# Mutating a nanobody against Damage-inducible protein

The target was Damage-inducible protein.

Target sequence: MYTLFVTNKGKRDLKKCQRQQKDMAKLKAILELLLAGEALPNKNKDHPLIGNYVGHRECHIEPDWLLIYRINEDEKLIELVRTGSHSELFS

Starting nanobody, numbered sequentially rather than by an antibody scheme: EVQLVESGGGLVQPGRSLTLSCAASGFTFSNLDMGWYRQAPGKQRELVAAIIGGLTFYADSVKGRFTISRDNAKNSIYLQMNSLRPEDTALYYCAARRLGSAELYWGQGTQVTVSS

The predicted pose of the binder on its target:
């Protein structure tokens, strides 16, 4: 059983997504799967990241709406690190 | 330190409702991510509902029956539990996490018993 941890940047990103009127139910559905320890569907293109995000994972909530997260097995946390478009997260 | 005090538990008949409350002190309340967990005898503690980053989360077993809410003016969160079932019987814990911390703070728990 995992618990959800949201970083400070993650919280700011969530507020931005809400202001942009994104479909937050899609994000909730992905987080619920992660909290249950279940694999994400293939459509979400879940994969590990490298470089500055080594140890993190990325998945697609929508084609240009990403979730960067980390699984902390020692503390049983799903860490929501960032969420937003490719340009918002990687430019 | 964060201090969390739960209330509202009790013995109720199946199909009835209860409202749990959790009052928080010791920190700026708006900086807390908070939720409800429960532990039934012989089972591990599980998430029931949480408010994290402005989003609400529910365990599948309680969706459509339970509602979490937050009142910043009263430094409190609530769990409205409708259509209670015997399998909802558990010790219900309030939990909080500070902004920027992975540490989870727990209340002492309030017992909910659903029985004929």
């Amino acid at each position: 059983m995992y618990t959800l941890f949201v970083t400070n940047k993650g919280k700011r990103d969530l507020k931005k997504c809400q202001r942009q009127q994104k479909d937050m139910a899609k994000l909730k559905a992905i987080l619920e799967l992660l909290l249950a320890g279940e694999a994400l569907p293939n459509k979400n293109k879940d994969h590990p990241l490298i470089g500055n995000y080594v140890g993190h994972r990325e998945c697609h909530i929508e084609p240009d709406w990403l979730l960067i997260y980390r699984i902390n097995e020692d503390e049983k946390l799903i860490e929501l690190v960032r969420t937003g478009s490719h340009s918002e997260l990687f430019s | 330190e964060v201090q969390l005090v739960e209330s509202g538990g009790g013995l109720v008949q199946p199909g009835r409702s209860l409202t749990l409350s959790c009052a928080a002190s010791g920190f700026t309340f708006s900086n807390l991510d908070m939720g409800w967990y429960r532990q039934a005898p012989g089972k591990q503690r599980e998430l029931v509902a949480a408010i994290i980053g402005g989003l609400t989360f529910y365990a599948d077993s309680v969706k459509g029956r339970f509602t979490i809410s937050r009142d910043n003016a009263k430094n409190s969160i609530y769990l409205q539990m409708n259509s209670l079932r015997p399998e909802d019987t558990a010790l219900y814990y309030c939990a909080a996490r500070r902004l920027g911390s992975a540490e989870l703070y727990w209340g002492q728990g309030t017992q909910v018993t659903v029985s004929s």

All structures were predicted, and each outcome rests on a computed score of the interface, not on a measurement.

## Round 1: D33E + R97L

The binder's D33, in CDR1, formed a salt bridge with target K11. Its R97, in CDR3, lay against target F5 and hydrogen-bonded to T3 and the backbone of L4. With D33E + R97L, predicted binding was weaker, and no reliable pose emerged. Leucine cannot make arginine's side-chain hydrogen bonds, a plausible cost, although the longer acid at position 33 may also have contributed.

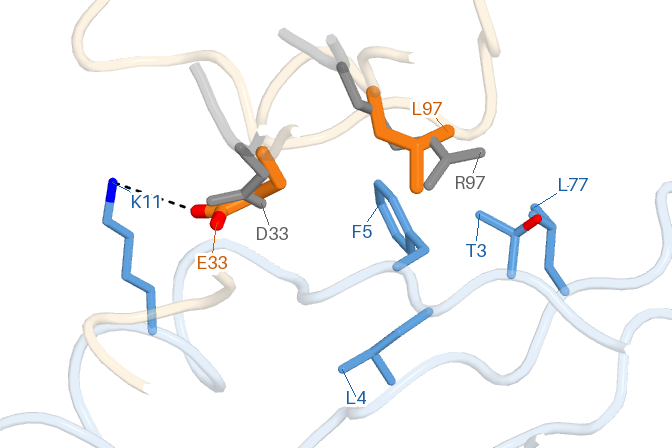
D33E + R97L with target T3, L4, F5, K11 and L77; old side chains are gray, new ones orange and target residues blue. Only one of the repeated predictions is pictured each time, with dashes for its possible hydrogen bonds; only those that persist from model to model count as bonds in the text.

## Round 2: L55V

L55V shortened a CDR2 side chain that rested against target L14, M24 and K28. The score was essentially unchanged, so the starting design remained the running best. V55 kept target L14 and met Q18 in place of the other two, suggesting that a smaller aliphatic residue could trade partners here at little cost.

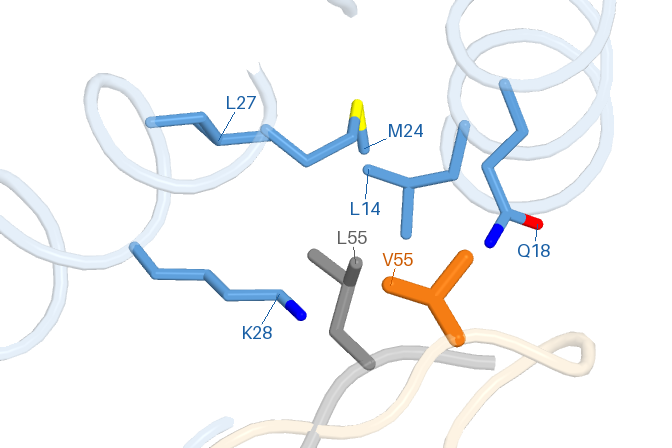
L55V beside target L14, Q18, M24, L27 and K28.

## Round 3: L104G

In CDR3, L104G removed a side chain that leaned on target T3. The variant was inferior by the score and could not be placed with confidence. Glycine offers no side chain for packing and makes the backbone more flexible, so either lost contact or a looser loop could have been responsible.

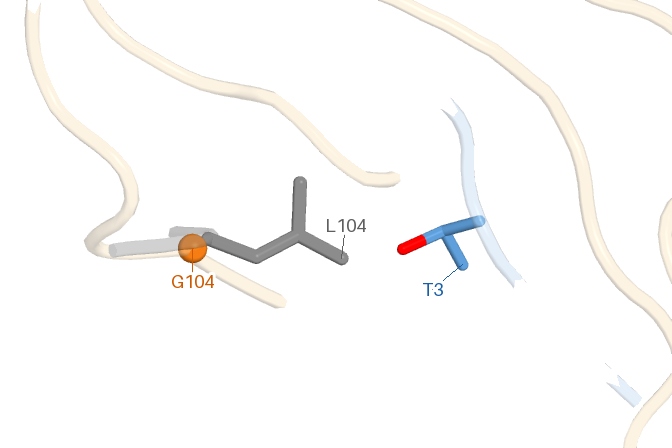
L104G next to target T3.

## Round 4: I52F

I52 of CDR2 sat against the hydrophobic strand residues L4 and V6 of the target. I52F weakened predicted binding and left the pose uncertain. Since phenylalanine is also hydrophobic, the likelier problem was shape: its broad ring may have needed more room than the strand allowed.

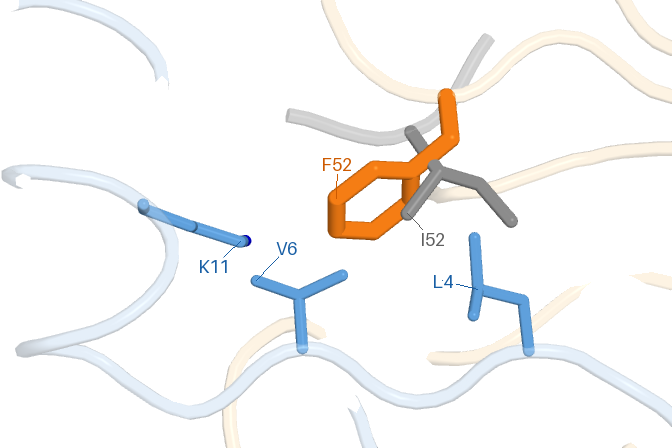
I52F with target L4, V6 and K11.

## Round 5: L55Y

L55Y put an aromatic ring where the CDR2 leucine touched target L14, M24 and K28. By the score, this was inferior to the running best. There was no dependable pose to inspect, but the tolerance of valine in round 2 suggested that tyrosine's bulk or polar hydroxyl suited the site poorly.

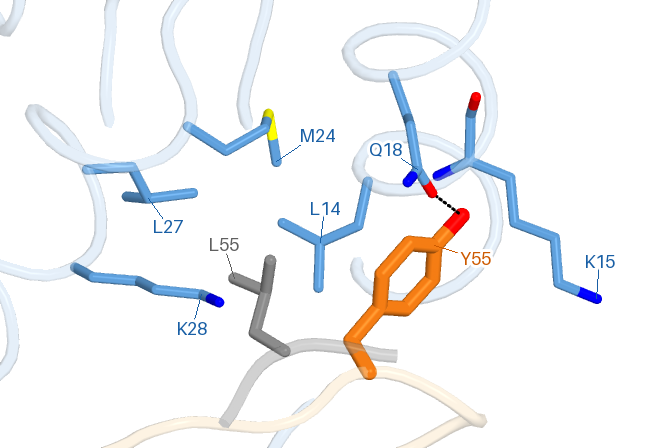
L55Y among target L14, K15, Q18, M24, L27 and K28.

## Round 6: F57Y

The ring of F57, in CDR2, contacted target L4, K28 and L31, and F57Y added just a hydroxyl. Predicted binding became weaker, with no trustworthy placement of the nanobody. A hydroxyl buried near leucines gives up water and may find no replacement partner, which could account for the loss.

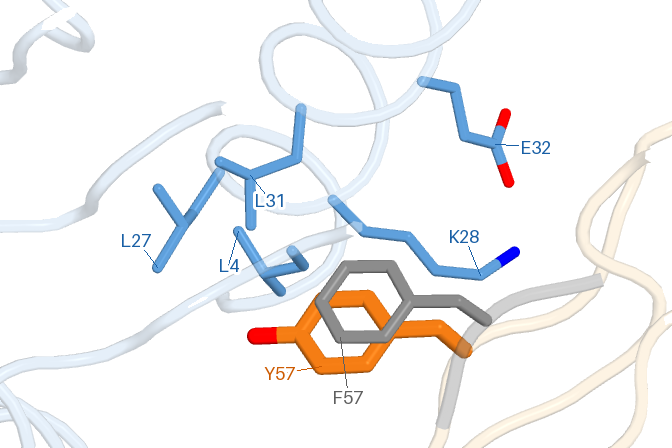
F57Y near target L4, L27, K28, L31 and E32.

## Round 7: R97K + S101T

R97K + S101T altered two CDR3 residues: R97 engaged target T3, L4 and F5, while S101 only grazed F5. The pair scored as inferior, and its pose was unresolved. Lysine keeps the positive charge but lacks arginine's flat group of hydrogen-bond donors. Charge alone may therefore have been insufficient, though neither mutation was tested separately.

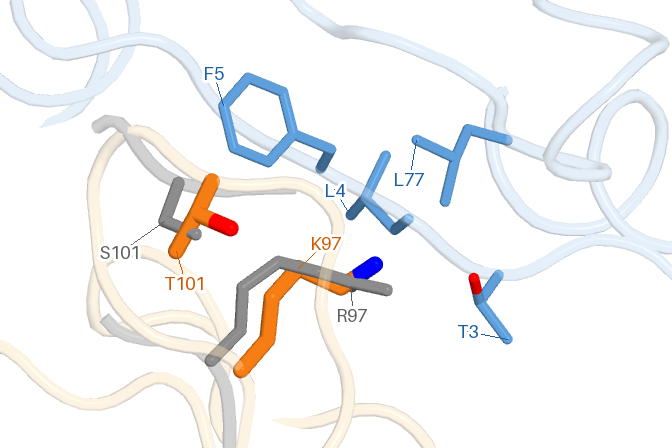
R97K + S101T with target T3, L4, F5 and L77.

## Round 8: T56S + R97Q

T56S trimmed a CDR2 residue that hydrogen-bonded to target K28, and R97Q replaced the arginine lying along target T3, L4 and F5. Weaker predicted binding followed, without a credible pose. All three variants lacking R97 had now fared worse, hinting that the arginine mattered, but each had carried a second mutation.

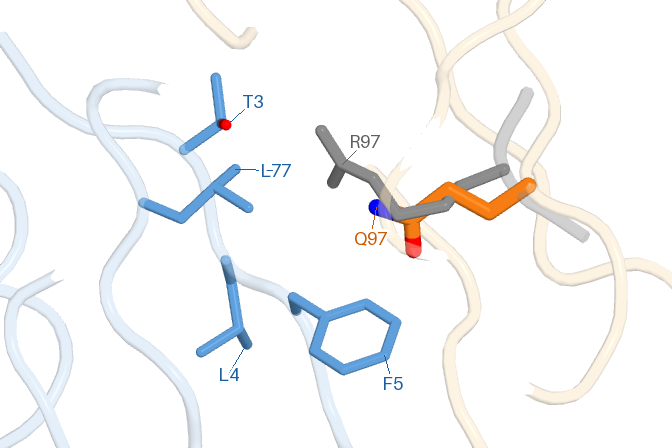
R97Q beside target T3, L4, F5 and L77.

## Round 9: L99Y + S101T

L99Y + S101T changed the CDR3 leucine that touched target N8 and K11, together with the serine near target F5. Predicted binding stayed about level, and the pair was not kept. Y99 retained only the K11 contact, and T101 still barely reached F5. The apparent tolerance of threonine made R97K the likelier cause of the loss in round 7.

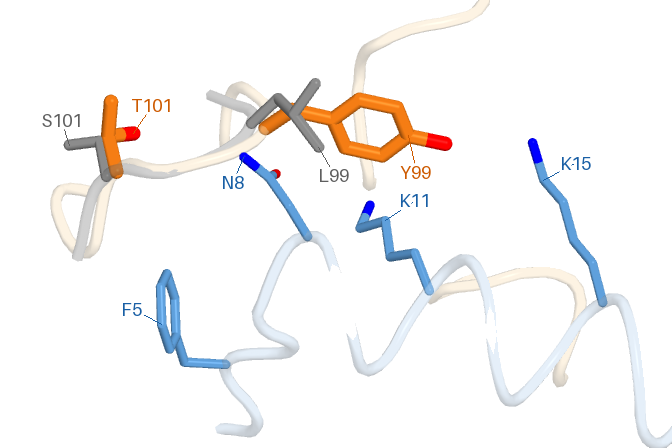
L99Y + S101T with target F5, N8, K11 and K15.

## Round 10: G54Y + Y58R

In CDR2, G54 had marginal contact with target Q18, as did Y58 with target E32. G54Y + Y58R proved inferior by the score, and the complex could not be modelled reliably. Such faint original contacts did not explain the result, although the loop may have depended on glycine's small size or backbone freedom.

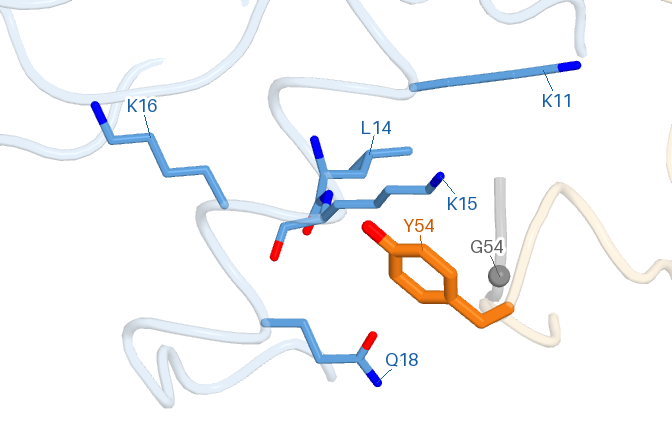
G54Y near target K11, L14, K15, K16 and Q18.

## Round 11: G54Y + L55I

G54Y + L55I replaced the glycine beside target Q18 and the leucine against target L14, M24 and K28. Predicted binding was weaker and the pose again doubtful. Both variants containing G54Y had lost ground, consistent with a poor fit for tyrosine there, but its effect was never isolated.

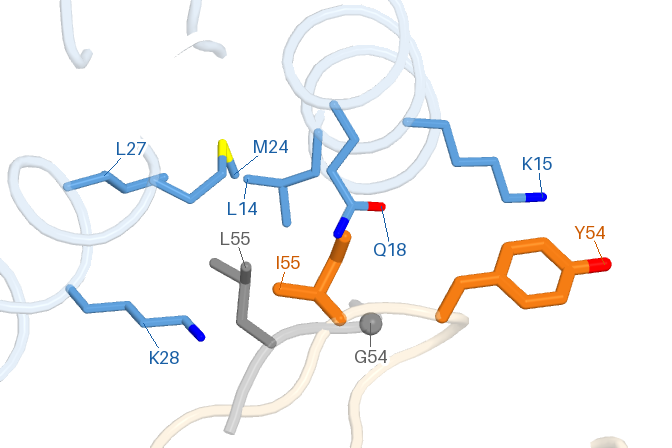
G54Y + L55I among target L14, K15, Q18, M24, L27 and K28.

## Round 12: A102Y

A102, in CDR3, scarcely reached target F5 and L77. With A102Y, predicted binding was much stronger, and this variant replaced the starting design as the running best.

Y102 packed against target F5, L77 and E79 and hydrogen-bonded to R70 and E79. Tyrosine probably suited these strands because its ring could cover their hydrophobic patch while its hydroxyl reached the polar residues alongside. The pose also shifted. Binder F57 gained target E32 and L35, while binder Y37, I52 and L55 lost their packing with target T3, V6 and L14, respectively.

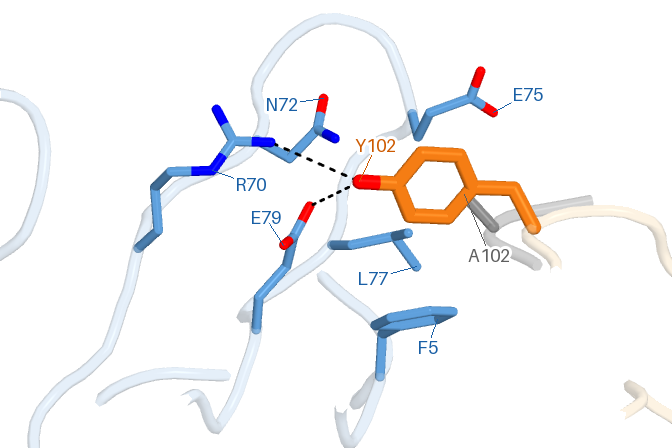
A102Y with target F5, R70, N72, E75, L77 and E79.

## Round 13: S101G

S101G, made on the A102Y design, removed a CDR3 side chain that only brushed target F5. The result was inferior by the score. G101 had the same faint contact, so the contacts offered no explanation. Added flexibility next to binder Y102 was one possibility.

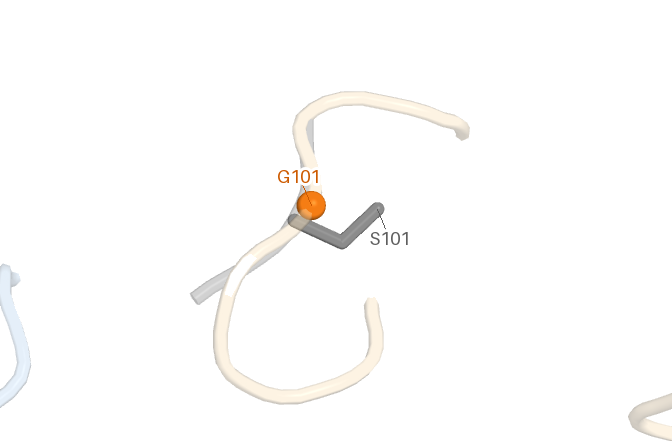
S101G, with no target residue close enough to be drawn.

## Round 14: I52L + T56V

I52L + T56V acted on CDR2, where I52 touched target L4 and T56 made both a side-chain and a backbone hydrogen bond to target K28. Predicted binding fell far below that of the running best. L52 still met L4, but V56, having no hydroxyl, kept only the backbone bond. That missing bond may have mattered, as may the altered branching at position 52. Binder F57 and L99 also lost target L35 and N8, respectively, though other contacts appeared.

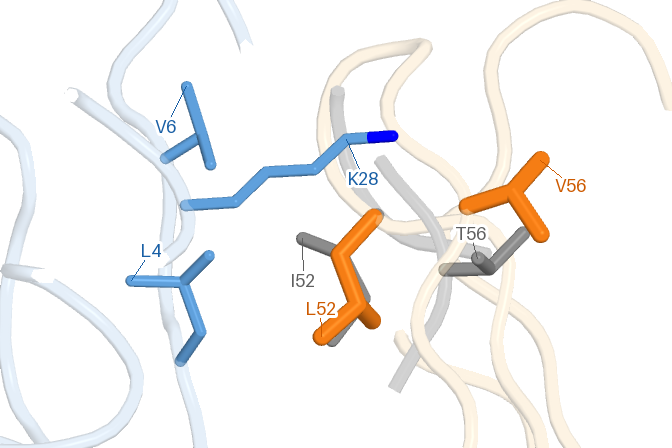
I52L + T56V beside target L4, V6 and K28.

## Round 15: S30R + Y102W

S30R changed a CDR1 residue with no steady target contact, and Y102W replaced the tyrosine that covered target F5, L77 and E79 and bonded to R70 and E79. The pair was markedly inferior by the score. R30 found no steady partner, and W102 kept F5 and L77 but neither hydrogen bond. This pointed to the value of tyrosine's hydroxyl, without excluding an effect of S30R.

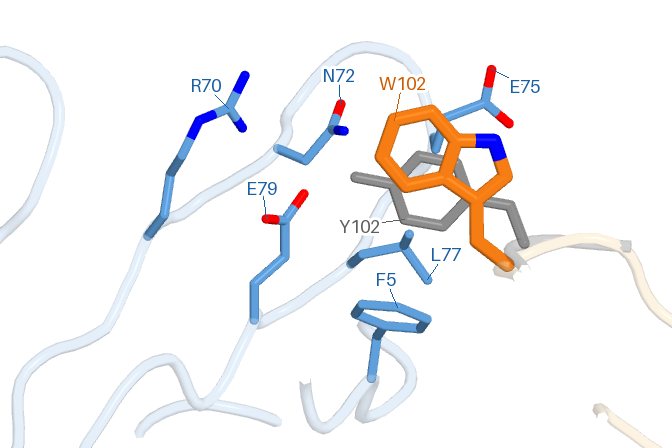
Y102W with target F5, R70, N72, E75, L77 and E79.

## Round 16: F57R + S101L

F57R + S101L replaced the CDR2 ring nestled against target L4, L31, E32 and L35, along with the CDR3 serine that skimmed target F5. Much weaker predicted binding resulted, and no convincing pose was found. Placing a charge among three leucines was probably costly, although the share due to S101L remained unknown.

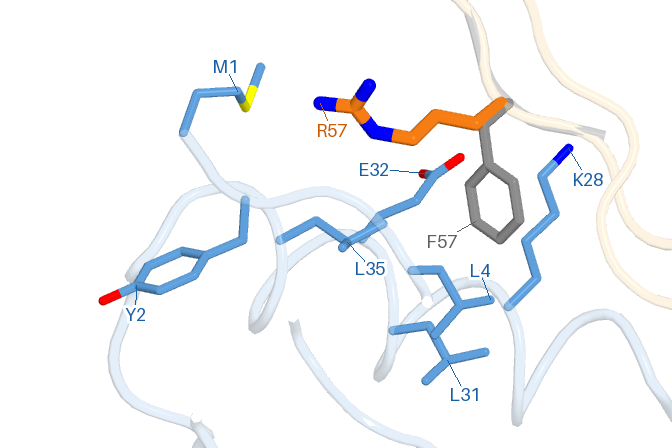
F57R, laid onto the earlier design's pose, with target M1, Y2, L4, K28, L31, E32 and L35.

## Round 17: L55Y

L55Y was now made on the A102Y design, in which L55 only lightly touched target L27 and L31. It scored as far inferior to the running best. Y55 packed against target L14, Q18 and M24, but the pose moved. Binder F57 lost target E32 and L35, binder L99 lost target N8, and the framework's D60 approached the like-charged target E32. The ring seemingly gained local packing at the expense of the wider interface.

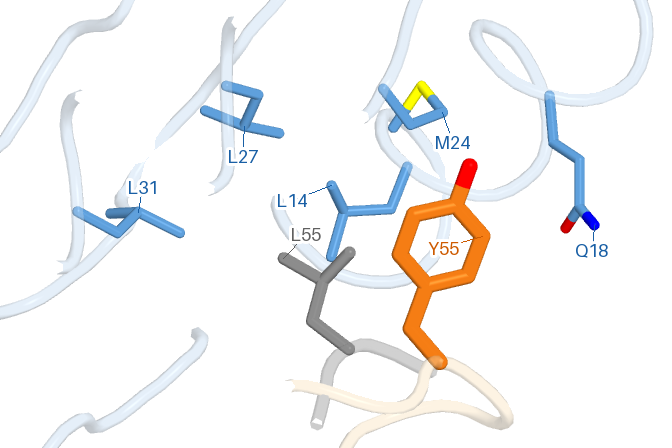
L55Y among target L14, Q18, M24, L27 and L31.

## Round 18: I52V + S101Y

I52V shortened the CDR2 residue resting on target L4, and S101Y enlarged the CDR3 residue at the edge of target F5. Together they were superior by the score and were carried forward in the new running best.

V52 contacted both L4 and V6 of the target, whereas Y101 still hardly touched F5. Target K11 lost its salt bridge with binder D33 and gained a backbone hydrogen bond with binder S30. The compact valine may have seated better on the strand, but the gain could not be assigned to either mutation alone.

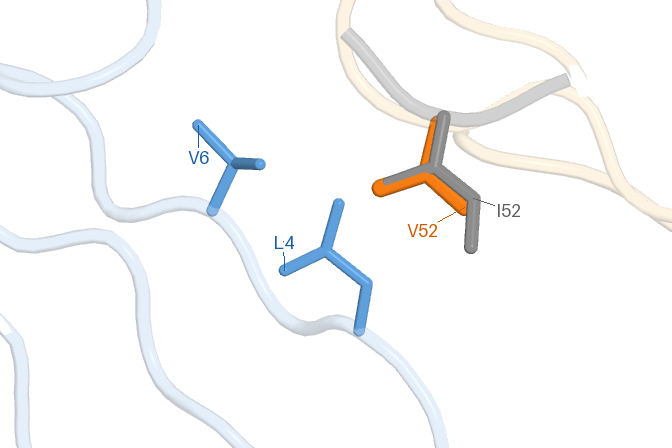
I52V next to target L4 and V6.

## Round 19: G53S

G53S added a small side chain to a CDR2 position in slight contact with target V6 and L14. Predicted binding hardly changed, and the running best kept its glycine. S53 only grazed target V6, K11 and L14, so it apparently fitted without adding a useful interaction.

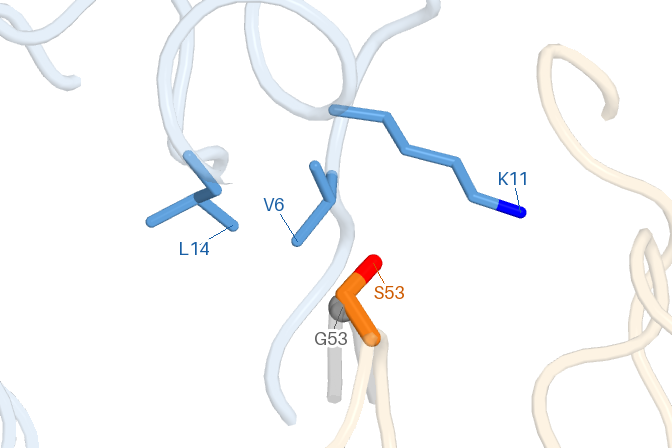
G53S near target V6, K11 and L14.

## The final design: I52V + S101Y + A102Y

The best design overall came from round 18. Its interface was modelled with confidence, and its predicted binding was far stronger than that of the starting nanobody.

Final sequence: EVQLVESGGGLVQPGRSLTLSCAASGFTFSNLDMGWYRQAPGKQRELVAAIVGGLTFYADSVKGRFTISRDNAKNSIYLQMNSLRPEDTALYYCAARRLGYYELYWGQGTQVTVSS

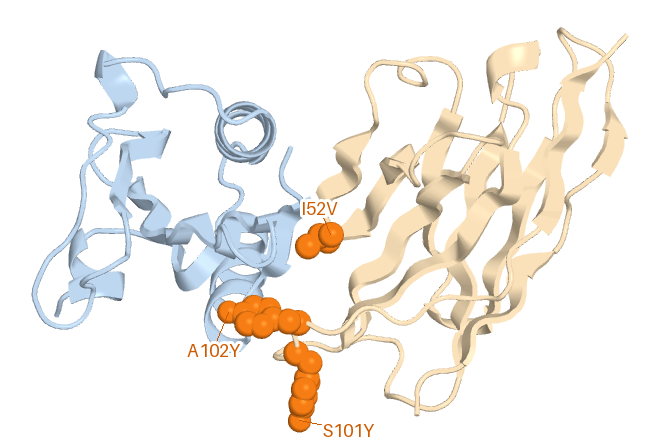
The final complex, with the target pale blue, the binder pale orange and the side chains from I52V + S101Y + A102Y as orange spheres.

Against this target, the predictions most clearly favored tyrosine at binder position 102, with its ring against target F5 and L77 and hydrogen bonds to E79 and a nearby polar residue (R70 at first, N72 in the final model). Elsewhere in CDR3, they supported keeping R97 against target F5, a sizeable residue such as L99 against target N8 and K11, and leucine rather than glycine at 104.

In CDR2, they favored a compact, beta-branched hydrophobic residue at 52 for target L4 and V6, and phenylalanine at 57 for target L4, L31, E32 and L35. Threonine at 56 also appeared worth keeping, although only its backbone bond to target K28 remained at the end. In CDR1, S30 supplied a backbone bond to target K11.

The predictions disfavored the aromatic rings tried at binder positions 52 and 55, a hydroxyl on the ring at 57, and glycine at 101. On the less certain evidence of paired mutations, they also argued against tyrosine at 54, arginine at 57, tryptophan at 102 and replacing R97.